Side-chain replacements in a minibinder against a Mameliella SH3 domain-containing protein

Target sequence: GFNNCRLASASARVINVNDFVNLRAAPGLRAPIVGQLRLAERVQVPDTGRLVPLRDSQRGQTCLNICSAFAAEPQAQDLRREAEGCIAENMLWYQVVASDGNTGFVSRHFLAE

Starting binder sequence: MPITPRELVQALAAAAQMDSDSSKRVMAVLIRVLHRQGLAPELSDEDVEIVLAIARERDDEESRRLARDAERELARRRAQ

Co-folded model of the target and the binder:
């Protein structure tokens, strides 16, 4: 089950979209679009340890800290719920390499192993 | 990927800079984890000093224990 905000594998697939999610130049839904990732597309996550908070967001930083505490205490159900919320709110992002070799950022919300 | 001791200290330091109920809960968890696992050898002297500074500002027993552990570790390193 869900026990860490980070992915355990560098190979991830795109989820939680009907068709596609935009690949962004920086963490954030307002950052310039640099590509698109399709449902179920396989992407590579070069550094699964580098989960990046939403840029210029106090909430983003709080979420990163929640994820650190949750990784240390995965049995804490309140932290689990908060971490799930942080992911669903697009507060946490990864740099990925798309199947066509393009690179950019995508919210952790749209990735699964 | 398991969280590293340095990442625990970094998260503790970041949470200490914030004034929210979530950050207070995060700090309490991180202090408990750091106390339970002990101060890892790969932590720099600066990391241990950060832990000491934060733990000393809190008024709970676990923070006091962690502060004593950090003081002993720094003393041990200086004796080498």
């Amino acid at each position: 089950g869900f026990n860490n905000c980070r992915l355990a594998s560098a190979s991830a697939r795109v989820i939680n979209v009907n068709d596609f999610v935009n690949l962004r130049a920086a963490p954030g839904l307002r950052a310039p679009i640099v590509g698109q990732l399709r449902l179920a597309e396989r992407v590579q996550v070069p550094d699964t340890g580098r989960l990046v908070p939403l840029r210029d967001s106090q909430r983003g930083q709080t979420c990163l800290n929640i994820c650190s505490a949750f990784a240390a205490e995965p049995q804490a159900q309140d932290l689990r719920r908060e971490a799930e919320g942080c992911i669903a709110e697009n507060m946490l992002w990864y740099q990925v390499v798309a199947s066509d070799g393009n690179t950019g950022f995508v919210s952790r919300h749209f990735l699964a192993e | 990927m398991p969280i590293t001791p340095r990442e625990l200290v970094q998260a503790l330091a970041a949470a200490a800079q914030m004034d929210s109920d979530s950050s207070k809960r995060v700090m309490a968890v991180l202090i408990r984890v750091l106390h339970r696992q002990g101060l890892a050898p790969e932590l720099s002297d600066e990391d241990v000093e950060i832990v000491l500074a934060i733990a000393r500002e809190r008024d709970d027993e676990e923070s006091r224990r962690l502060a004593r552990d950090a003081e002993r570790e720094l003393a041990r390193r200086r004796a080498q």

The target is an SH3 domain-containing protein from an unclassified Mameliella, and the binder is an 80-residue minibinder. The site is mostly helical, running from target Q58 to E82, with loop residues R6, D47, T48, G49 and E73 at its edges. Every structure and outcome here is a computed prediction, and none comes from an assay.

In the starting model, the binder's N-terminal loop and first helix lie near target R6 and S68, and binder M18 rests against target Q58, Q61 and T62. The binder's second helix covers target I66, A69, A72 and L79 and makes salt bridges to E73 and E82. Each mutant is built on the best design so far and compared with it, and replacements always refer to the binder.

With L30Y, the predicted association with the target deteriorates sharply. L30, in the second helix, sits against target A69, while the tyrosine mutant cannot be placed on the target reliably. A large, rigid ring with a polar tip plausibly fits badly where leucine meets this small methyl group. L30 stays.

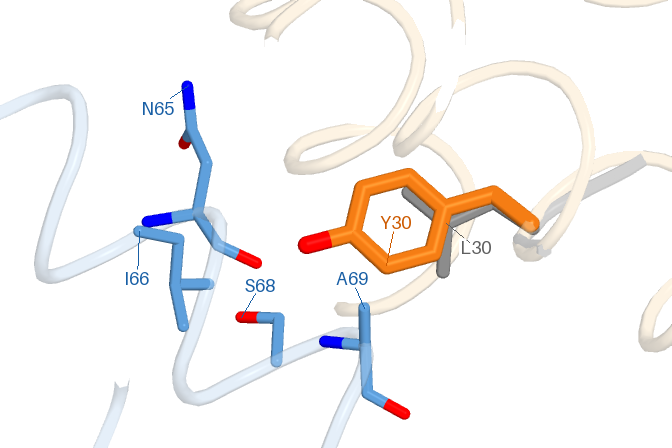
L30Y overlaid on the earlier pose near target N65, S68 and A69, with the old side chain gray, the new one orange and target residues blue. Throughout, dashed lines are the polar contacts of just the one model drawn; the discussion ignores those that don't recur across predictions.

If I had to sum up the prediction for A15S in a word, it'd be better. A15, in the first helix, only grazes target N65, whereas serine hydrogen-bonds to it. The hydroxyl seems to give that amide a partner at little cost in space, although binder M18 loses contact with target Q58. A15S is carried forward.

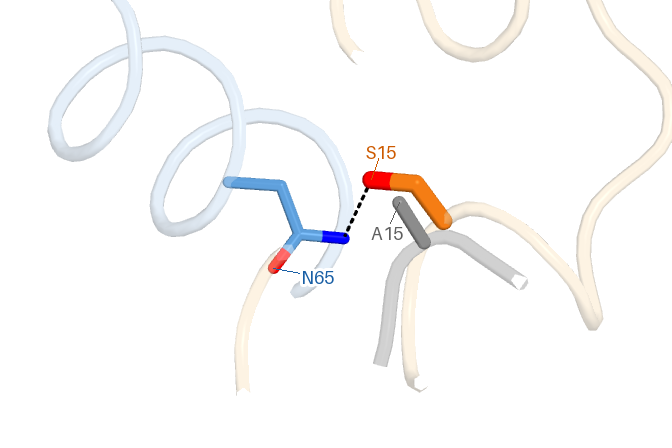
A15S beside target N65.

Honestly, the R25K+R32L+R36H mutant looks like a big step backward in predicted binding. In the second helix, R25 and R36 form salt bridges with target E82 and E73 respectively, and R32 brushes E73. The mutant has no dependable placement. Lysine keeps its charge, but leucine and a mostly neutral histidine remove positive charge near E73, which may matter. The individual effects cannot be separated, and the set is dropped.

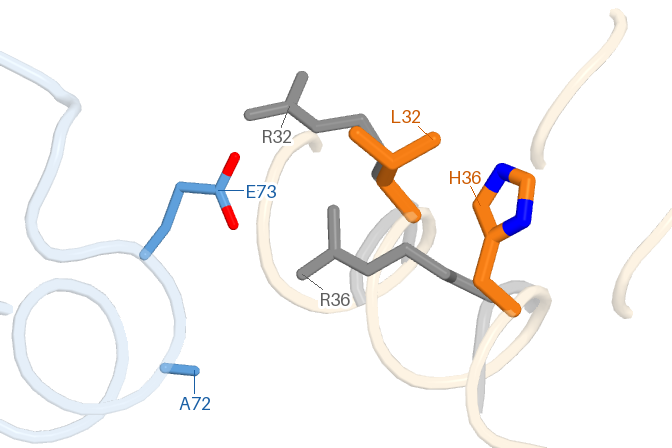
R36H and R32L overlaid on the earlier pose near target A72 and E73.

Predicted binding after A14Q+V29T+V33Y: reduced. Q14, in the first helix, gains a hydrogen bond to target Q61, which alanine hardly reaches. In the second helix, T29 keeps valine's contacts with target A69, E73 and L79, and Y33 extends from A72 to E73. Elsewhere, binder I3 leaves target A72 and binder E7 loses its salt bridge to R6. Those losses may outweigh the local gains, and the mutant is not kept.

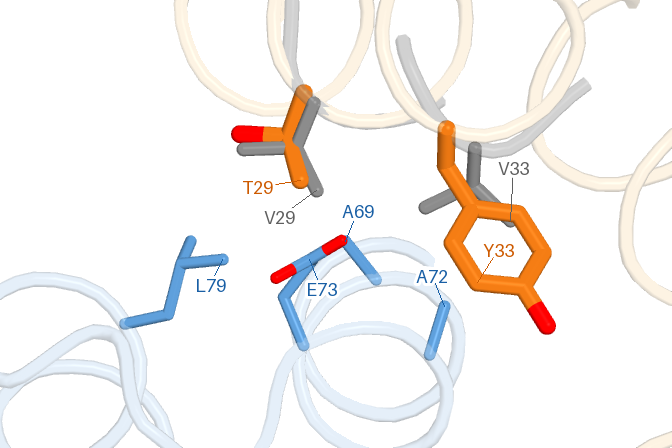
V29T and V33Y with target A69, A72, E73 and L79.

Following I3L+L30M, the modelled complex is much less stable. I3, in the N-terminal loop, nestles against target S68, A71 and A72, and L30 against A69. The mutant's position on the target is uncertain. Both replacements remain hydrophobic, so shape may matter at one or both positions. Neither is retained.

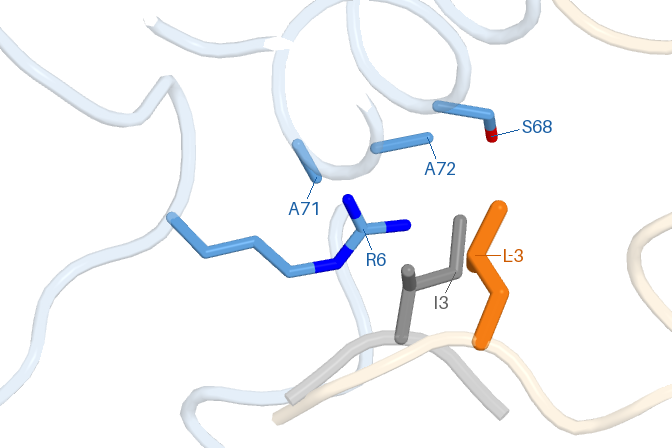
I3L near target R6, S68, A71 and A72.

With P2R+I3Y+L30V, the computed association deteriorates. R2 only skims target N4 and R6, adding little over proline. Y3 keeps target S68 and A71 but trades A72 for R6, and the shorter V30 still meets A69. These contacts do not single out a cause, and the best design so far is unchanged.

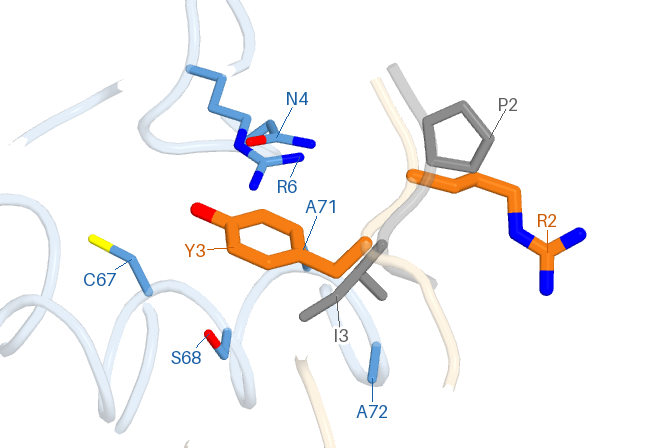
I3Y and P2R near target N4, R6, S68, A71 and A72.

In a word, the prediction for M1N+V29T+V33Y is better. M1 only loosely approaches the target loops, while N1 makes a backbone hydrogen bond to R6, hydrogen-bonds to D47 and rests on G49. T29 and Y33 keep the valines' contacts. Binder P2 gains a backbone hydrogen bond to target R6 and binder S22 settles against I66, while binder I3 loses A72. Since V29T+V33Y also appears in a losing mutant, a polar residue anchoring the N-terminus is a tempting explanation, but M1N is not tested alone. All three are carried forward.

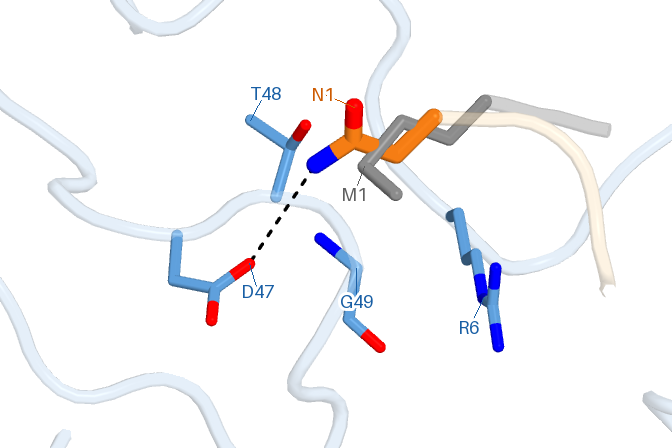
M1N with target R6, D47, T48 and G49.

The I3P+A11R mutant looks like a large step backward in the model. P3 keeps target S68 and A71 but loses isoleucine's contact with R6. R11, in the first helix, lies along target N65 and S68, which alanine scarcely touches, and hydrogen-bonds to N65. Binder L8 gains target A72, but binder N1, P2 and S22 lose contacts with G49, R6 and I66 respectively. Proline may distort the loop, or arginine may shift the helix. Both are dropped.

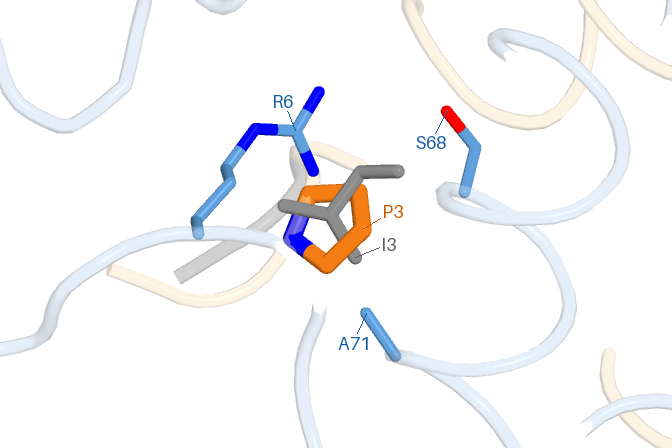
I3P near target R6, S68 and A71.

Expected binding after L8V: reduced. L8, in the first helix, leans on target S68, and valine makes no lasting contact with the target. Valine is probably too short to span the gap, and it also favors helices less than leucine does. L8 stays.

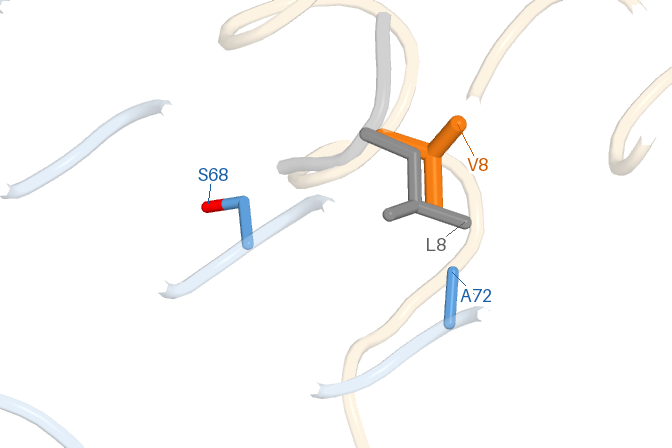
L8V near target S68 and A72.

Following A14Q, the modelled complex is about equally stable. Glutamine again hydrogen-bonds to target Q61, where alanine makes only glancing contact, and binder A11 moves against target N65. The new bond may merely replace bonds to water while restraining a flexible side chain. A14 stays.

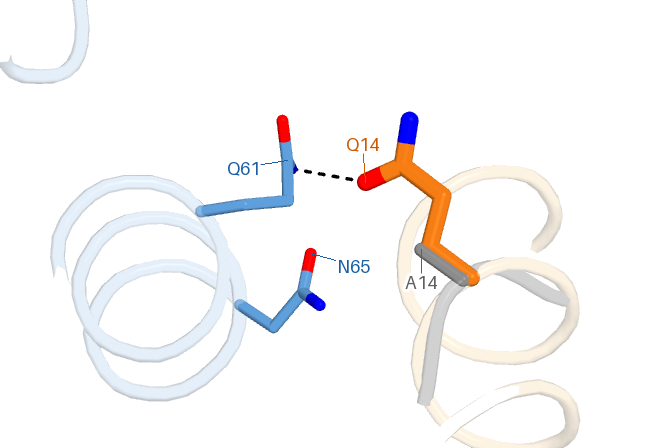
A14Q with target Q61 and N65.

With L8M+R25F, the predicted association deteriorates greatly. M8 contacts target A72 instead of S68. F25 still lies against target D78 and L79, but cannot make arginine's salt bridges to D78 and E82, and binder S22 loses I66. A nonpolar ring beside unpartnered carboxylates is a likely cost, though L8M may contribute. The pair is discarded.

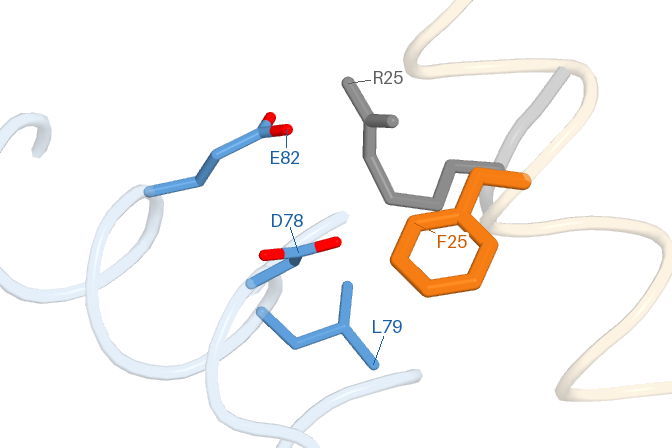
R25F with target D78, L79 and E82.

My one-word summary of the prediction for S20D+R25N is better. S20, in the loop before the second helix, has no steady partner, and D20 only just reaches target T62. N25 gives up arginine's salt bridges and its contact with L79 for a hydrogen bond to target D78. A compact polar group evidently can serve here, but the contacts do not explain the gain or assign it to either replacement. Both are carried forward.

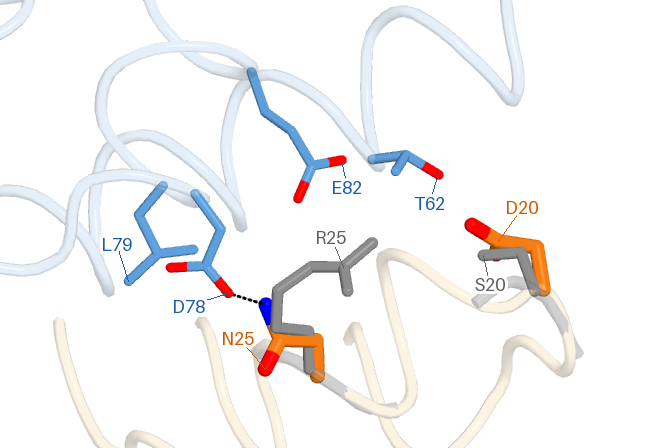
R25N and S20D with target T62, D78, L79 and E82.

Honestly, E7Q+S15Y looks like a major step backward for predicted binding. E7, in the first helix, forms the salt bridge with target R6, and S15 hydrogen-bonds to N65. The mutant finds no trustworthy binding position. Glutamine removes the charge and tyrosine puts a bulky ring where a small residue fits, so either could be responsible. Neither is kept.

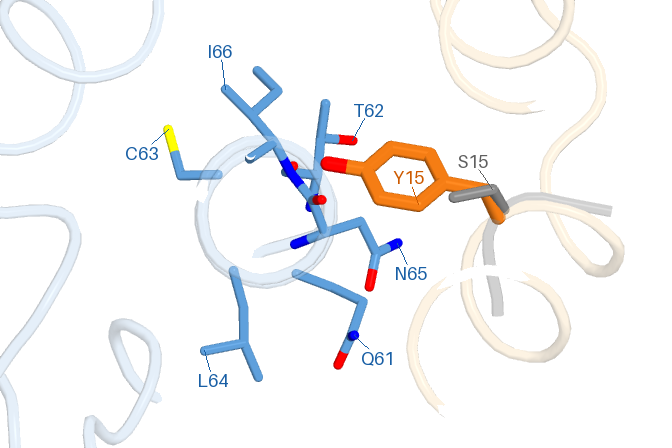
S15Y overlaid on the earlier pose near target Q61, T62, N65 and I66.

Computed binding after I3R: greatly reduced. Arginine keeps isoleucine's contacts with target S68 and A71, but brings a positive charge close to target R6. Binder L8 gains target A72, while R6 loses both its backbone hydrogen bond with binder N1 and its salt bridge with binder E7. Putting a charge into this nonpolar position seems to disrupt the arrangement around R6, so I3 stays.

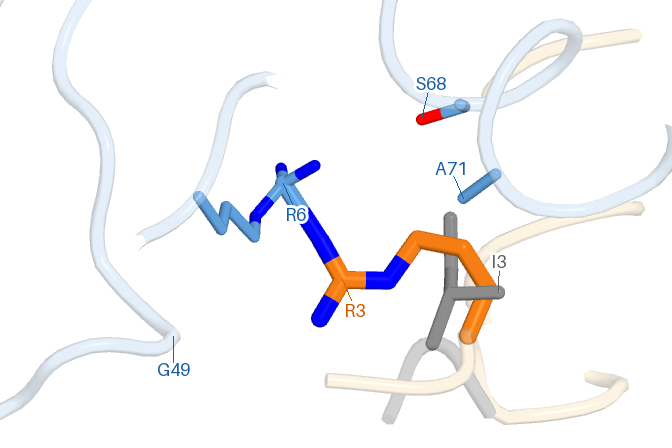
I3R with target R6, G49, S68 and A71.

Following I3D, the complex is predicted to be far less stable. Aspartate forms a salt bridge with target R6 and a hydrogen bond to S68, but gives up A71. Binder E7 loses its own bridge to R6, and binder S22 loses I66. The new charge appears to displace an existing partner while sacrificing nonpolar contact. With both signs of charge faring badly, isoleucine's hydrophobic shape looks like the useful feature, and it stays.

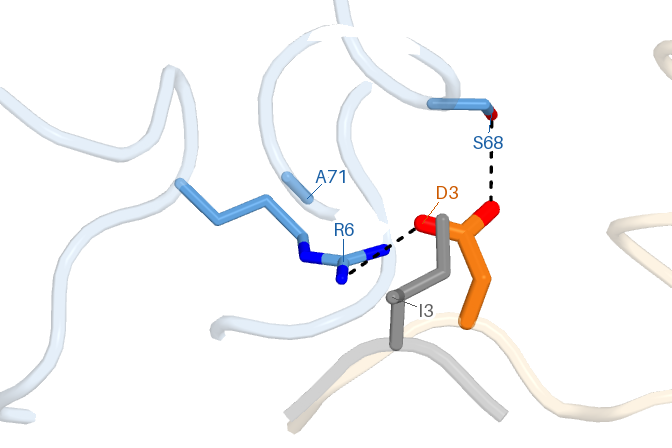
I3D with target R6, S68 and A71.

With E7R+N25H, the modelled association deteriorates markedly. R7 rests on target G49 and hydrogen-bonds to its backbone, but replaces the salt bridge to R6 with a like-charge encounter. H25 keeps the hydrogen bond to target D78 and lies against D78 and L79. Binder N1 shifts its backbone bond from target R6 to N4, and binder S22 and T29 lose I66 and L79 respectively. The charge reversal is the likelier cause, though it is not isolated. Both are dropped.

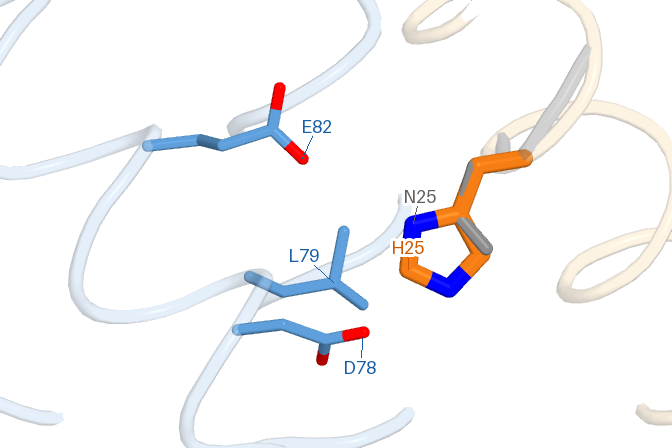
N25H with target D78, L79 and E82.

Summed up briefly, the prediction for L30D+R36K is much worse. L30 covers target A69 and R36 pairs with E73, while the mutant cannot be positioned with any certainty. Aspartate would put a charge against a nonpolar spot, and lysine, though still positive, is shorter than arginine. The first seems the harsher change, but the two are not separated, and neither is retained.

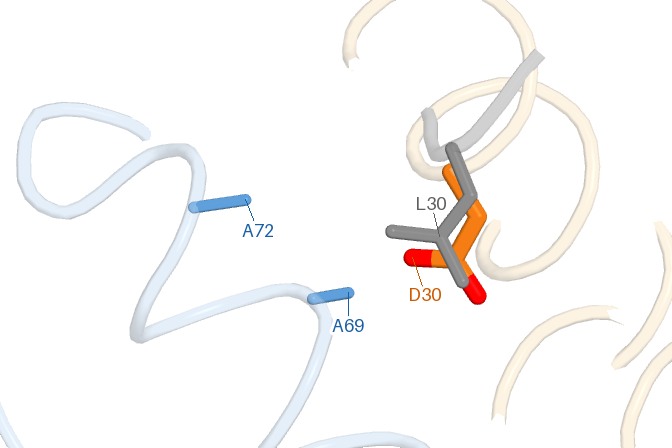
L30D overlaid on the earlier pose near target A69 and A72.

The E7R+S23A+N25D mutant looks like a large step backward in computed binding. Beforehand, E7 pairs with target R6, S23 in the second helix grazes T62, and N25 hydrogen-bonds to D78. No reliable arrangement emerges for the mutant. R7 would face a positive residue and D25 a negative one, so repulsion at either end is plausible. The set is discarded.

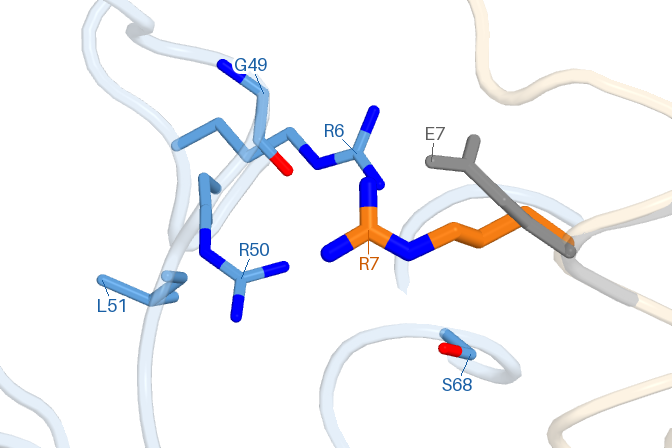
E7R overlaid on the earlier pose near target R6, G49 and S68.

Predicted binding after S22N+Y33V: reduced. N22, in the second helix, still touches target I66 but loses serine's hydrogen bond to E82. V33 meets target A72 and E73 just as tyrosine does. The missing bond is the visible difference, although the smaller side chain at 33 may also count. S22 and Y33 stay.

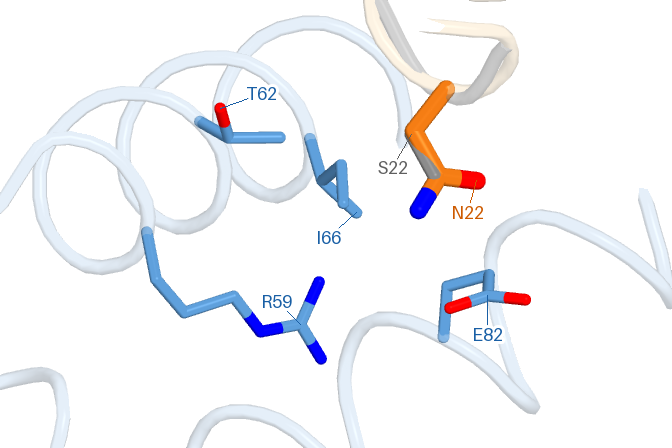
S22N with target R59, T62, I66 and E82.

The best design overall carries M1N+A15S+S20D+R25N+V29T+V33Y. Its predicted binding is far better than that of the starting binder, and its interface is modelled with confidence.

Final binder sequence: NPITPRELVQALAASAQMDDDSSKNVMATLIRYLHRQGLAPELSDEDVEIVLAIARERDDEESRRLARDAERELARRRAQ

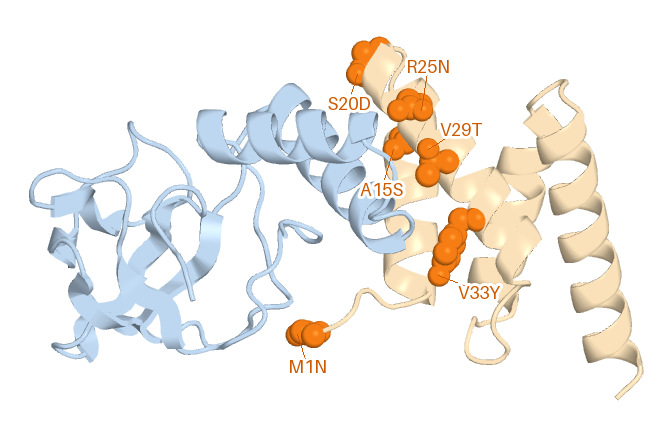
The whole final complex, with the target pale blue, the binder pale orange and side chains that differ from the start as orange spheres.

The predictions favor a binder that covers the target's helical surface with well-fitting, largely nonpolar side chains. Binder I3 suits target S68 and A71, L8 has the reach that valine lacks, and L30 suits A69. Binder M18 against Q61 and T62, and V26 against N65, I66 and A69, persist but are never varied. T29 and Y33 extend the cover toward target A72, E73 and L79, without clear evidence that they beat valine.

Around this surface, the predictions favor compact polar residues: binder S15 for target N65, S22 for E82, N25 for D78, and N1 beside R6 and G49. Only the gain from S15 is isolated, and D20 comes with N25 without a clear role of its own. Complementary charges sit at the edges, with binder E7 facing target R6 and binder R36 facing E73.

The clearest things to avoid are a charge of either sign at binder position 3, an aromatic ring at 30 and a shortened side chain at 8. Combined replacements also argue against losing the acid at 7, adding bulk at 15, or placing phenylalanine or aspartate at 25. An extra hydrogen bond or salt bridge does not by itself improve predicted binding, particularly when it displaces contacts already in place.